Side-chain replacements in an antibody Fv against an ACT domain-containing protein

The target was an ACT domain-containing protein from Pseudomonadota: MSGETDLRRLLSGMRPELRPGTYVFVLVADGRVPAGLAPVLTFREAEGLTLILTEDEAARAGLPGAFPCRWITLAVHSSLAAVGFLAAVTQRLAEAGIAVNAVSAVHHDHLFVPVARAEEAMRLLRDLAGGTAC

The starting Fv, with its heavy chain (HC) and light chain (LC) each numbered sequentially: VH: QVQLVQSGAEVKKPGASVKVSCKAFGYTFTDYYIHWVRQAPGQGLEWVGWIKPKDGFTNYAQKFQGRVTMTRDTSISTAYMELSRLRSDDTAVYYCARSVSAFAYPDIWGQGTMVTVSS VL: DIQMTQSPSSVSASVGDRVTIACRASESVLENLNWYQQRPGKAPQLLIYAADNLQSGVPSRFSGSGSGTDFTLTINSLQPEDFATYYCQQSYYQRSTFGGGTKLEIK

Predicted structure:
């Protein structure tokens, strides 16, 4: 079958990985990815196409950028059918007052958190996973 | 600790140029943008532009296009802002400040450099 | 470039008062709006980033709200150290712009 569905296994096996780089959210009103860009995410909305780009790509392309953030991958292979995993993860960050934008992909859940809070978010996620101290 | 230290005050005549330096301490200089922001006496803050130290890419406020040049020397962790064809209304305190991206807020500011333009 | 309009340009208040400062952008900046405090003779200091996030070390009496074009900074129970000038700044567009400032004076 696909990824893990058991909440305890997802939490205990969750390996948060802080990816390099700074990212931004960009809205492209005409709904098309500008030439030469390689978005991490595209999402079509009524207002246009939402992209997640590196801040460098957005800056060089002359685009505006919202929510400067860091990308955390939860390396455990999670099922799209899993119940409660992302809720538990985002609840832990919400308790600390950390804004999070989450993306559930086929293999992993991904988190985009403010640059200023990324190291704290990583600590909280490692603690949630039951790091080496426990 | 993390800080930005700017060069000292300058007095210039109209038509001259000024070059202000901003030296970074306590962090990896090439990981952060450097913004320049000025403040005329009794006035508000005015963004001049930013430089990305890693590759020297710049963006300037429209008002300063053609008069401002931002450069850096990564070997000494120092950014520079040069303003040419000075006028009396360029009299201001010039601040440098860092940010993690072109779209982030400046979080650490230098102490400011007073530039006085008078005949 | 984006125009940032602050109001009022100055306000007189007493220690213990609640003060609200407004900032309006000429077009949507989403939540990419920051607030700074500047004391006389000092560099600006970040108070609030992304509309409503307190910078580390900033007292909880400061709060921000808003999105799109309309934003507010609120100071509950003013303290003597809060008498300063406050600026909003948009960082959504690369050519960042500041509001004109709001001077908070002791009554």
């Amino acid at each position: 079958m696909s990824g893990e569905t058991d909440l305890r296994r997802l939490l205990s096996g969750m390996r948060p990985e802080l990816r390099p780089g700074t990212y931004v959210f960009v809205l492209v009103a005409d709904g098309r990815v500008p030439a030469g860009l390689a978005p991490v995410l595209t999402f079509r909305e009524a207002e246009g196409l939402t992209l997640i780009l590196t801040e460098d790509e957005a800056a060089r392309a002359g685009l505006p950028g919202a929510f400067p953030c860091r990308w955390i991958t939860l390396a455990v292979h999670s099922s799209l059918a899993a119940v409660g995993f992302l809720a538990a993860v985002t609840q832990r960050l919400a308790e600390a007052g950390i804004a999070v934008n989450a993306v559930s992909a086929v293999h992993h859940d991904h988190l985009f958190v403010p640059v200023a809070r990324a190291e704290e978010a990583m600590r909280l996620l490692r603690d949630l996973a039951g790091g080496t101290a426990c | 600790q993390v800080q930005l230290v700017q060069s000292g005050a300058e007095v210039k005549k109209p038509g001259a140029s000024v070059k202000v330096s901003c030296k970074a301490f306590g962090y990896t200089f090439t990981d952060y943008y450097i913004h320049w922001v000025r403040q005329a006496p009794g006035q508000g803050l005015e963004w001049v532009g930013w430089i990305k130290p890693k590759d020297g890419f710049t963006n300037y406020a429209q008002k300063f296009q053609g008069r401002v040049t931002m450069t850096r020397d990564t070997s000494i962790s120092t950014a520079y802002m040069e303003l040419s064809r000075l006028r009396s209304d360029d009299t201001a305190v010039y601040y440098c400040a860092r940010s993690v991206s072109a779209f982030a807020y400046p979080d650490i500011w230098g102490q400011g450099t007073m530039v006085t333009v008078s005949s | 470039d984006i125009q940032m309009t602050q109001s009022p340009s100055s306000v007189s208040a007493s220690v213990g008062d609640r003060v609200t400062i407004a900032c309006r952008a000429s077009e949507s900046v989403l939540e990419n709006l920051n607030w700074y405090q500047q004391r006389p003779g000092k560099a600006p200091q970040l108070l609030i980033y992304a509309a409503d996030n307190l910078q580390s070390g900033v007292p909880s009496r400061f709060s921000g709200s808003g999105s799109g074009t309309d934003f507010t900074l609120t100071i509950n129970s003013l303290q003597p150290e809060d008498f300063a000038t406050y600026y909003c700044q948009q960082s959504y567009y690369q050519r960042s712009t500041f509001g004109g400032g709001t001077k908070l004076e002791i009554k």

All structures and outcomes were computed predictions, and none was measured.

Trial 1 was LC Y92W, which lost to the starting design on predicted affinity. In CDR-L3, either ring lay against target P64, G65 and A66, and the main-chain hydrogen bond to target G65 survived. Among shifts elsewhere, however, LC N32 lost its own hydrogen bond to that glycine's backbone, so the larger indole may have disturbed the fit around this loop. The start remained the working design.

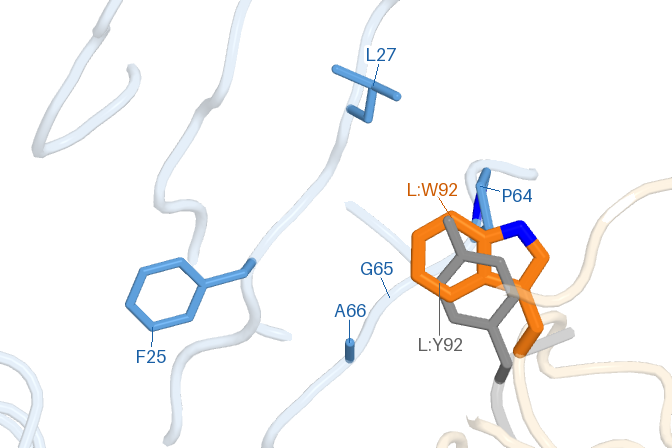
LC Y92W, with the old side chain in gray, the new one in orange and target residues including P64, G65 and A66 in blue. The close-ups each come from a single predicted structure, whose polar contacts are dashed; the text goes by what most predictions agree on, which may be fewer bonds.

Trial 2 was LC Q94V, and predicted affinity improved. The CDR-L3 glutamine had touched target A59 and hydrogen-bonded to the backbone of target A58, A59 and L63. Valine gave up those bonds and rested against target A59 and G62. A compact nonpolar group may suit this helix end better than a flexible amide that must shed water to bind. The replacement was carried forward.

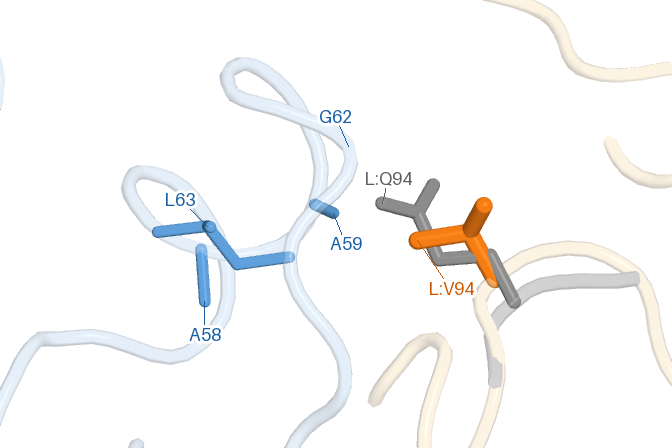
LC Q94V beside target A58, A59, G62 and L63.

Trial 3 examined binding for HC A102T + LC V94F, and the prediction was a large loss relative to the working design. In CDR-H3, the alanine's backbone had hydrogen-bonded to target E55, whereas threonine only grazed target E55 and A59. LC F94 still reached target G62 but lost valine's contact with target A59. Added bulk at either site could have been responsible, and the pair did not separate them. Both were dropped.

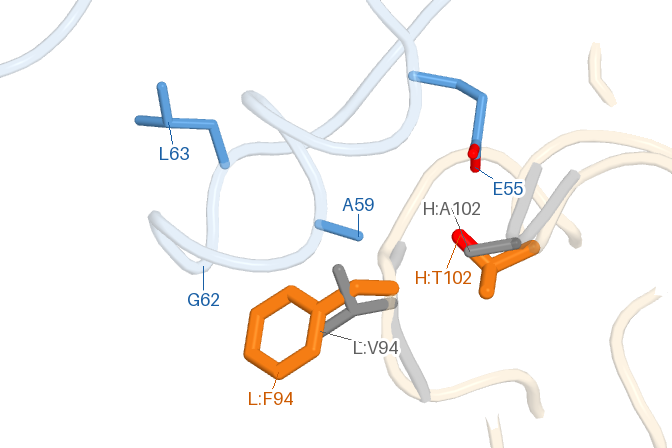
HC A102T + LC V94F with target E55, A59, G62 and L63.

In trial 4, HC F103I lost heavily to the working design on predicted affinity. This CDR-H3 phenylalanine had reached target V24 in a strand, E55, A58 and A59 in a helix, and L63, P64 and G65 in the following loop. With isoleucine, the Fv could not be placed reliably on the target. A shorter, branched side chain probably could not fill the space that the flat ring spanned. Phenylalanine stayed.

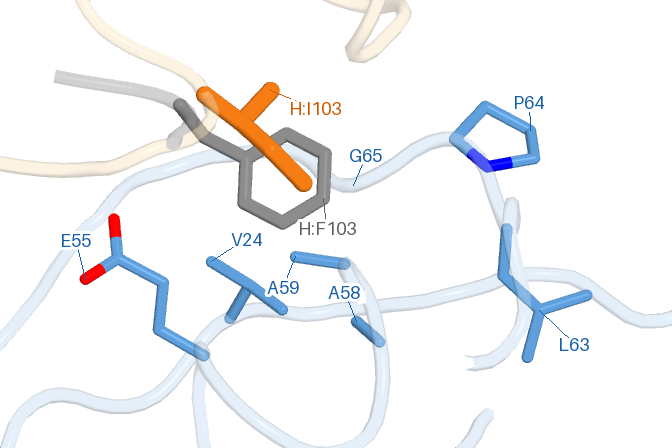
HC F103I among target V24, E55, A58, A59, L63, P64 and G65.

After HC A102K in trial 5, predicted affinity was sharply reduced. Alanine had held target E55 through a backbone hydrogen bond, and the lysine variant yielded no trustworthy arrangement from which to read contacts. Although target E55 and D56 offered complementary charge nearby, there was probably too little room for a long side chain where the main chain approached so closely. Lysine was discarded.

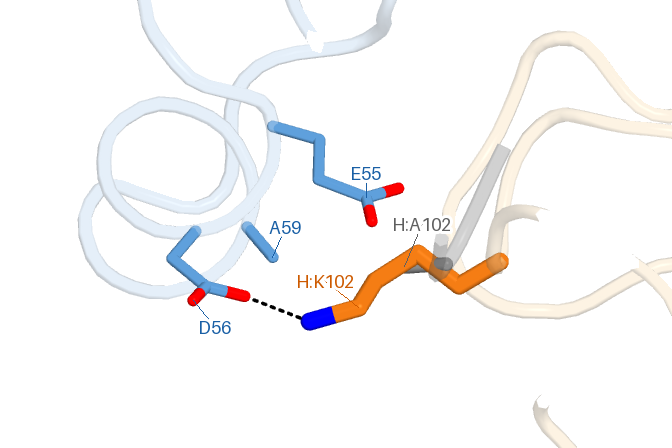
HC A102K near target E55, D56 and A59.

Trial 6 tested HC Y33R, and modelled binding was on a par with the working design. The CDR-H1 tyrosine had leaned on target E55 and hydrogen-bonded to it, while arginine formed salt bridges with target E55 and D56. The charge pairing may only have repaid the lost ring contact and the cost of desolvating charged groups. Tyrosine was retained.

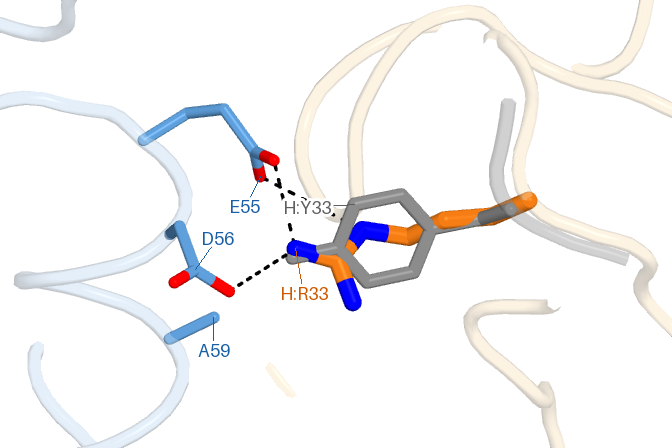
HC Y33R with target E55, D56 and A59.

In trial 7, HC V100L + HC Y105G won over the working design on predicted affinity. Both sites lay in CDR-H3. Leucine preserved valine's contact with target V115, while glycine removed a ring that had only brushed target A116 and made no lasting contact itself. Elsewhere, HC Y33 gained a hydrogen bond to target D56, HC F57 reached target A59, and HC F103 exchanged target L63 for P68. Packing of HC S101 against target E55 and of LC V94 against target G62 was lost. The loop may have settled differently, but neither replacement could be credited alone. Both were carried forward.

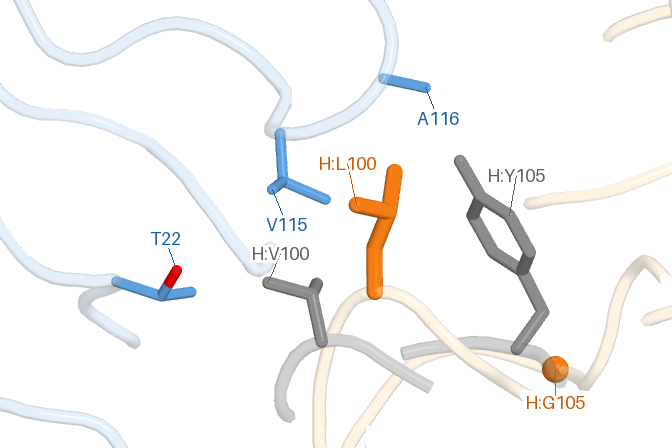
HC V100L + HC Y105G with target T22, V115 and A116.

Trial 8 was HC F57Y, which left predicted affinity essentially unchanged. The CDR-H2 phenylalanine had lain against target A59 and R60, and tyrosine kept only the latter contact. Either ring seemed adequate beside the arginine, with no evident benefit from the hydroxyl. The working design kept phenylalanine.

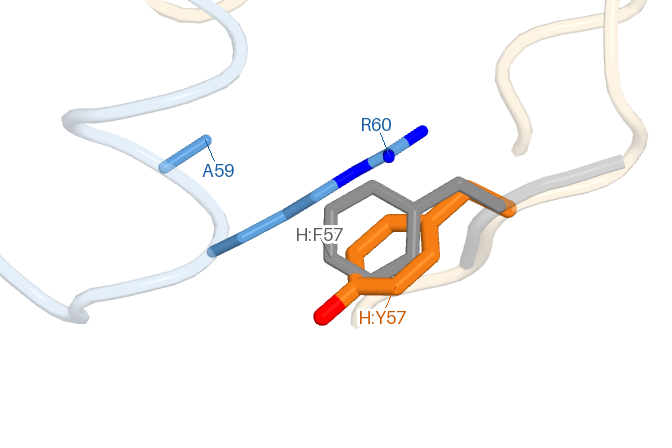
HC F57Y next to target A59 and R60.

Trial 9 examined LC N32F, and the result was a loss in predicted binding relative to the working design. The CDR-L1 asparagine had hydrogen-bonded to the backbone of target G65. Phenylalanine touched target A66, F67 and P68 but had no polar group to supply that bond. The added nonpolar contact apparently did not compensate, and the replacement was dropped.

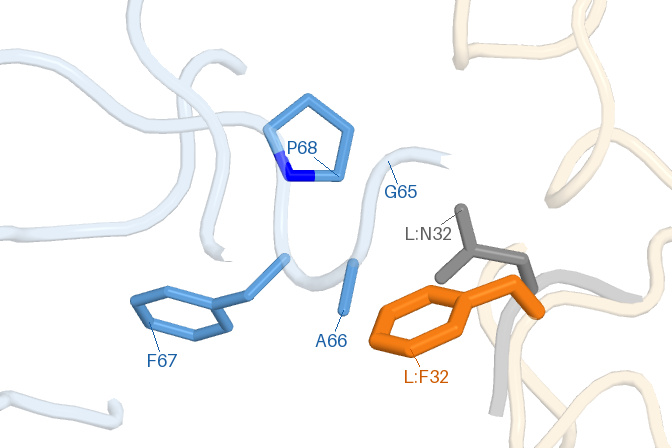
LC N32F along target G65, A66, F67 and P68.

In trial 10, LC Y92F tied with the working design on predicted affinity. Phenylalanine reproduced tyrosine's contacts with target P64, G65 and A66, including the main-chain hydrogen bond, although HC F103 lost its contact with target A59. Taken with the tryptophan result, this suggested that ring size mattered more here than the hydroxyl. Tyrosine stayed.

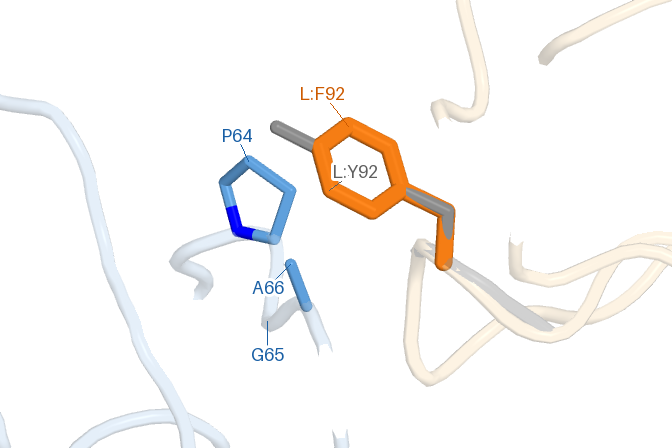
LC Y92F against target P64, G65 and A66.

After LC L30F in trial 11, predicted affinity improved. The CDR-L1 leucine had scarcely reached target A66, whereas phenylalanine settled against it. The larger ring probably covered the alanine's methyl group more fully, adding nonpolar contact while LC N32 continued to bond to the same loop. The replacement joined the working design.

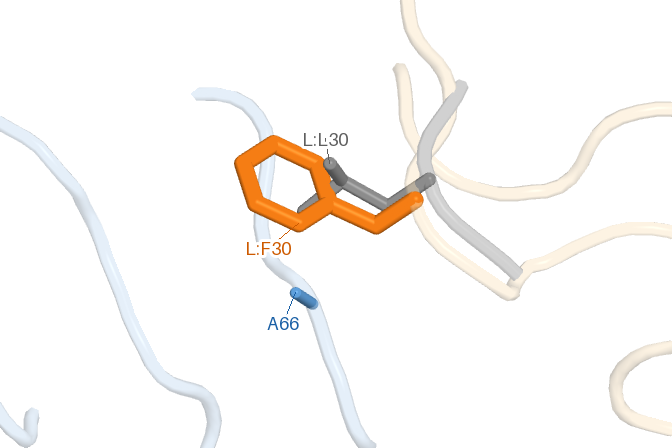
LC L30F beside target A66.

Trial 12 tested HC A102E, and modelled binding fell far below that of the working design. Where alanine had allowed a backbone hydrogen bond to target E55, glutamate left the binding geometry uncertain. Repulsion from target E55 and D56 may have contributed, but lysine had also fared very badly, making limited space the simpler shared explanation. Alanine was retained.

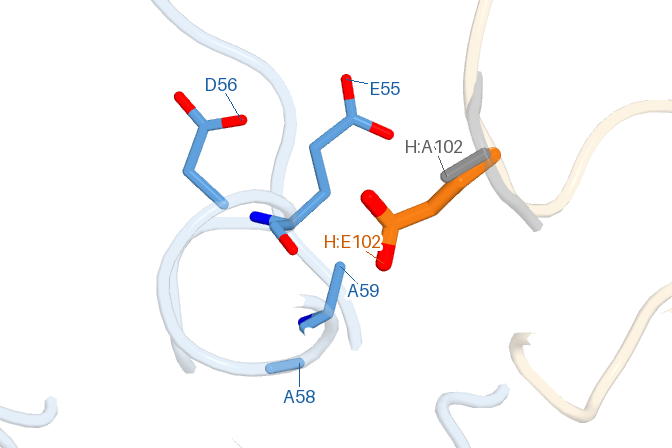
HC A102E, laid onto the earlier design's pose, with target E55, D56, A58 and A59.

In trial 13, LC N32R lost to the working design on predicted affinity. Asparagine had at this stage hydrogen-bonded to the backbone of target G65 and F67, and arginine instead lay against target A66 and P68. LC E31 picked up a bond to the target F67 backbone, but other shifts cost HC Y33 its bond to target D56 and HC F103 its contact with target P68. Arginine, though polar, was probably too long to reproduce the amide's geometry. It was not kept.

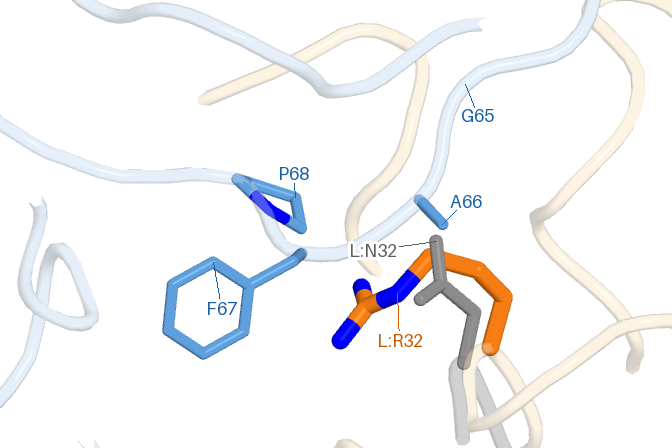
LC N32R with target G65, A66, F67 and P68.

Trial 14 was LC V94I, and predicted affinity was about the same. Both branched side chains touched target A59, and the extra carbon found no new partner. The site appeared to tolerate this small increase in size without rewarding it, so valine stayed.

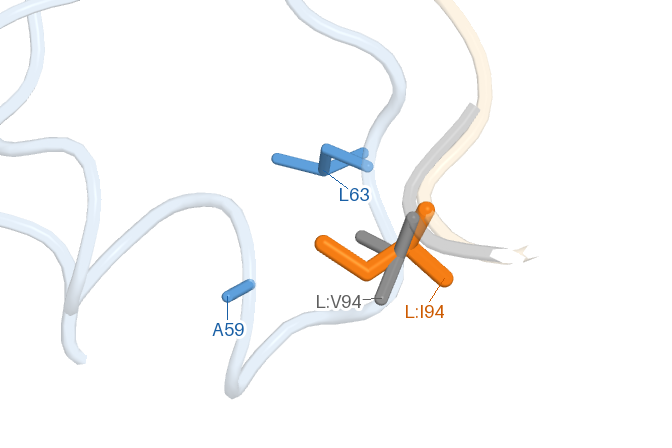
LC V94I near target A59 and L63.

Trial 15 examined binding for LC N32V, and the prediction was a loss relative to the working design. Valine touched target A66 but lacked asparagine's bonds to the backbone of target G65 and F67. Hydrogen bonds from HC Y33 to target D56 and from HC S101 to target E55 also disappeared. Since a small side chain had now lost as the large ones had, the missing amide seemed a likelier cause than bulk alone. Asparagine was retained.

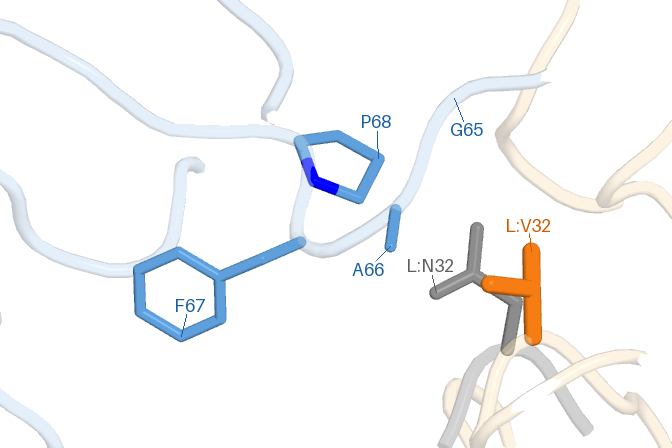
LC N32V beside target G65, A66, F67 and P68.

In trial 16, HC K54E drew level with the working design on predicted affinity. Neither lysine nor glutamate at this CDR-H2 position made a persistent contact with the target, which probably explained why reversing the charge mattered so little. Lysine stayed.

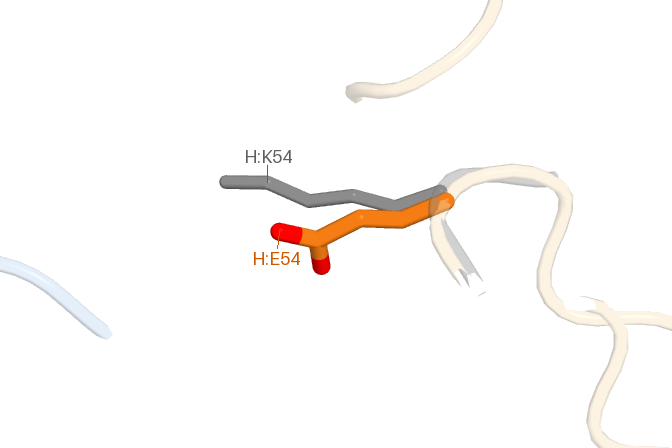
HC K54E, with no target residue close enough to be drawn.

The best design overall carried HC V100L + HC Y105G + LC L30F + LC Q94V. Its predicted binding ranked far above that of the start, and its interface was modelled with confidence.

Its sequence was: VH: QVQLVQSGAEVKKPGASVKVSCKAFGYTFTDYYIHWVRQAPGQGLEWVGWIKPKDGFTNYAQKFQGRVTMTRDTSISTAYMELSRLRSDDTAVYYCARSLSAFAGPDIWGQGTMVTVSS VL: DIQMTQSPSSVSASVGDRVTIACRASESVFENLNWYQQRPGKAPQLLIYAADNLQSGVPSRFSGSGSGTDFTLTINSLQPEDFATYYCQQSYYVRSTFGGGTKLEIK

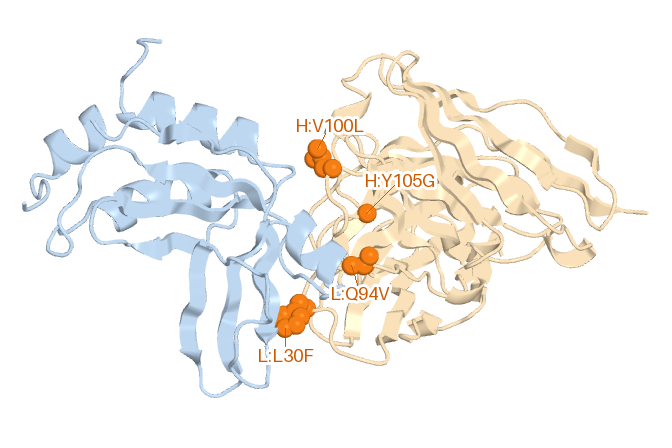
The whole final complex, with the target in pale blue, the Fv in pale orange and the side chains that differ from the start as orange spheres.

Against this target, the predictions favored an interface centered on CDR-H3, with phenylalanine at HC 103 spanning the target's strand, helix and loop, and a small alanine at HC 102 letting the backbone reach target E55. Leucine at HC 100, against target V115, and glycine at HC 105 were favored as a pair. The target's charged helix was met by polar partners: HC Y33 and HC S101 hydrogen-bonded to target E55, while HC K52 and HC D55, neither of which was varied, formed salt bridges with target D56 and R60, respectively. Arginine served about as well at HC 33, as did either phenylalanine or tyrosine at HC 57.

Along the target loop from P64 to P68, the predictions favored asparagine at LC 32 for backbone hydrogen bonds, flanked by phenylalanine at LC 30 and tyrosine or phenylalanine at LC 92. At LC 94 they favored a compact nonpolar side chain, valine or isoleucine, against target A59. They argued against long, charged residues at HC 102, isoleucine in place of the HC 103 ring, tryptophan at LC 92, the combination HC A102T + LC V94F, and trading the LC 32 amide for additional packing.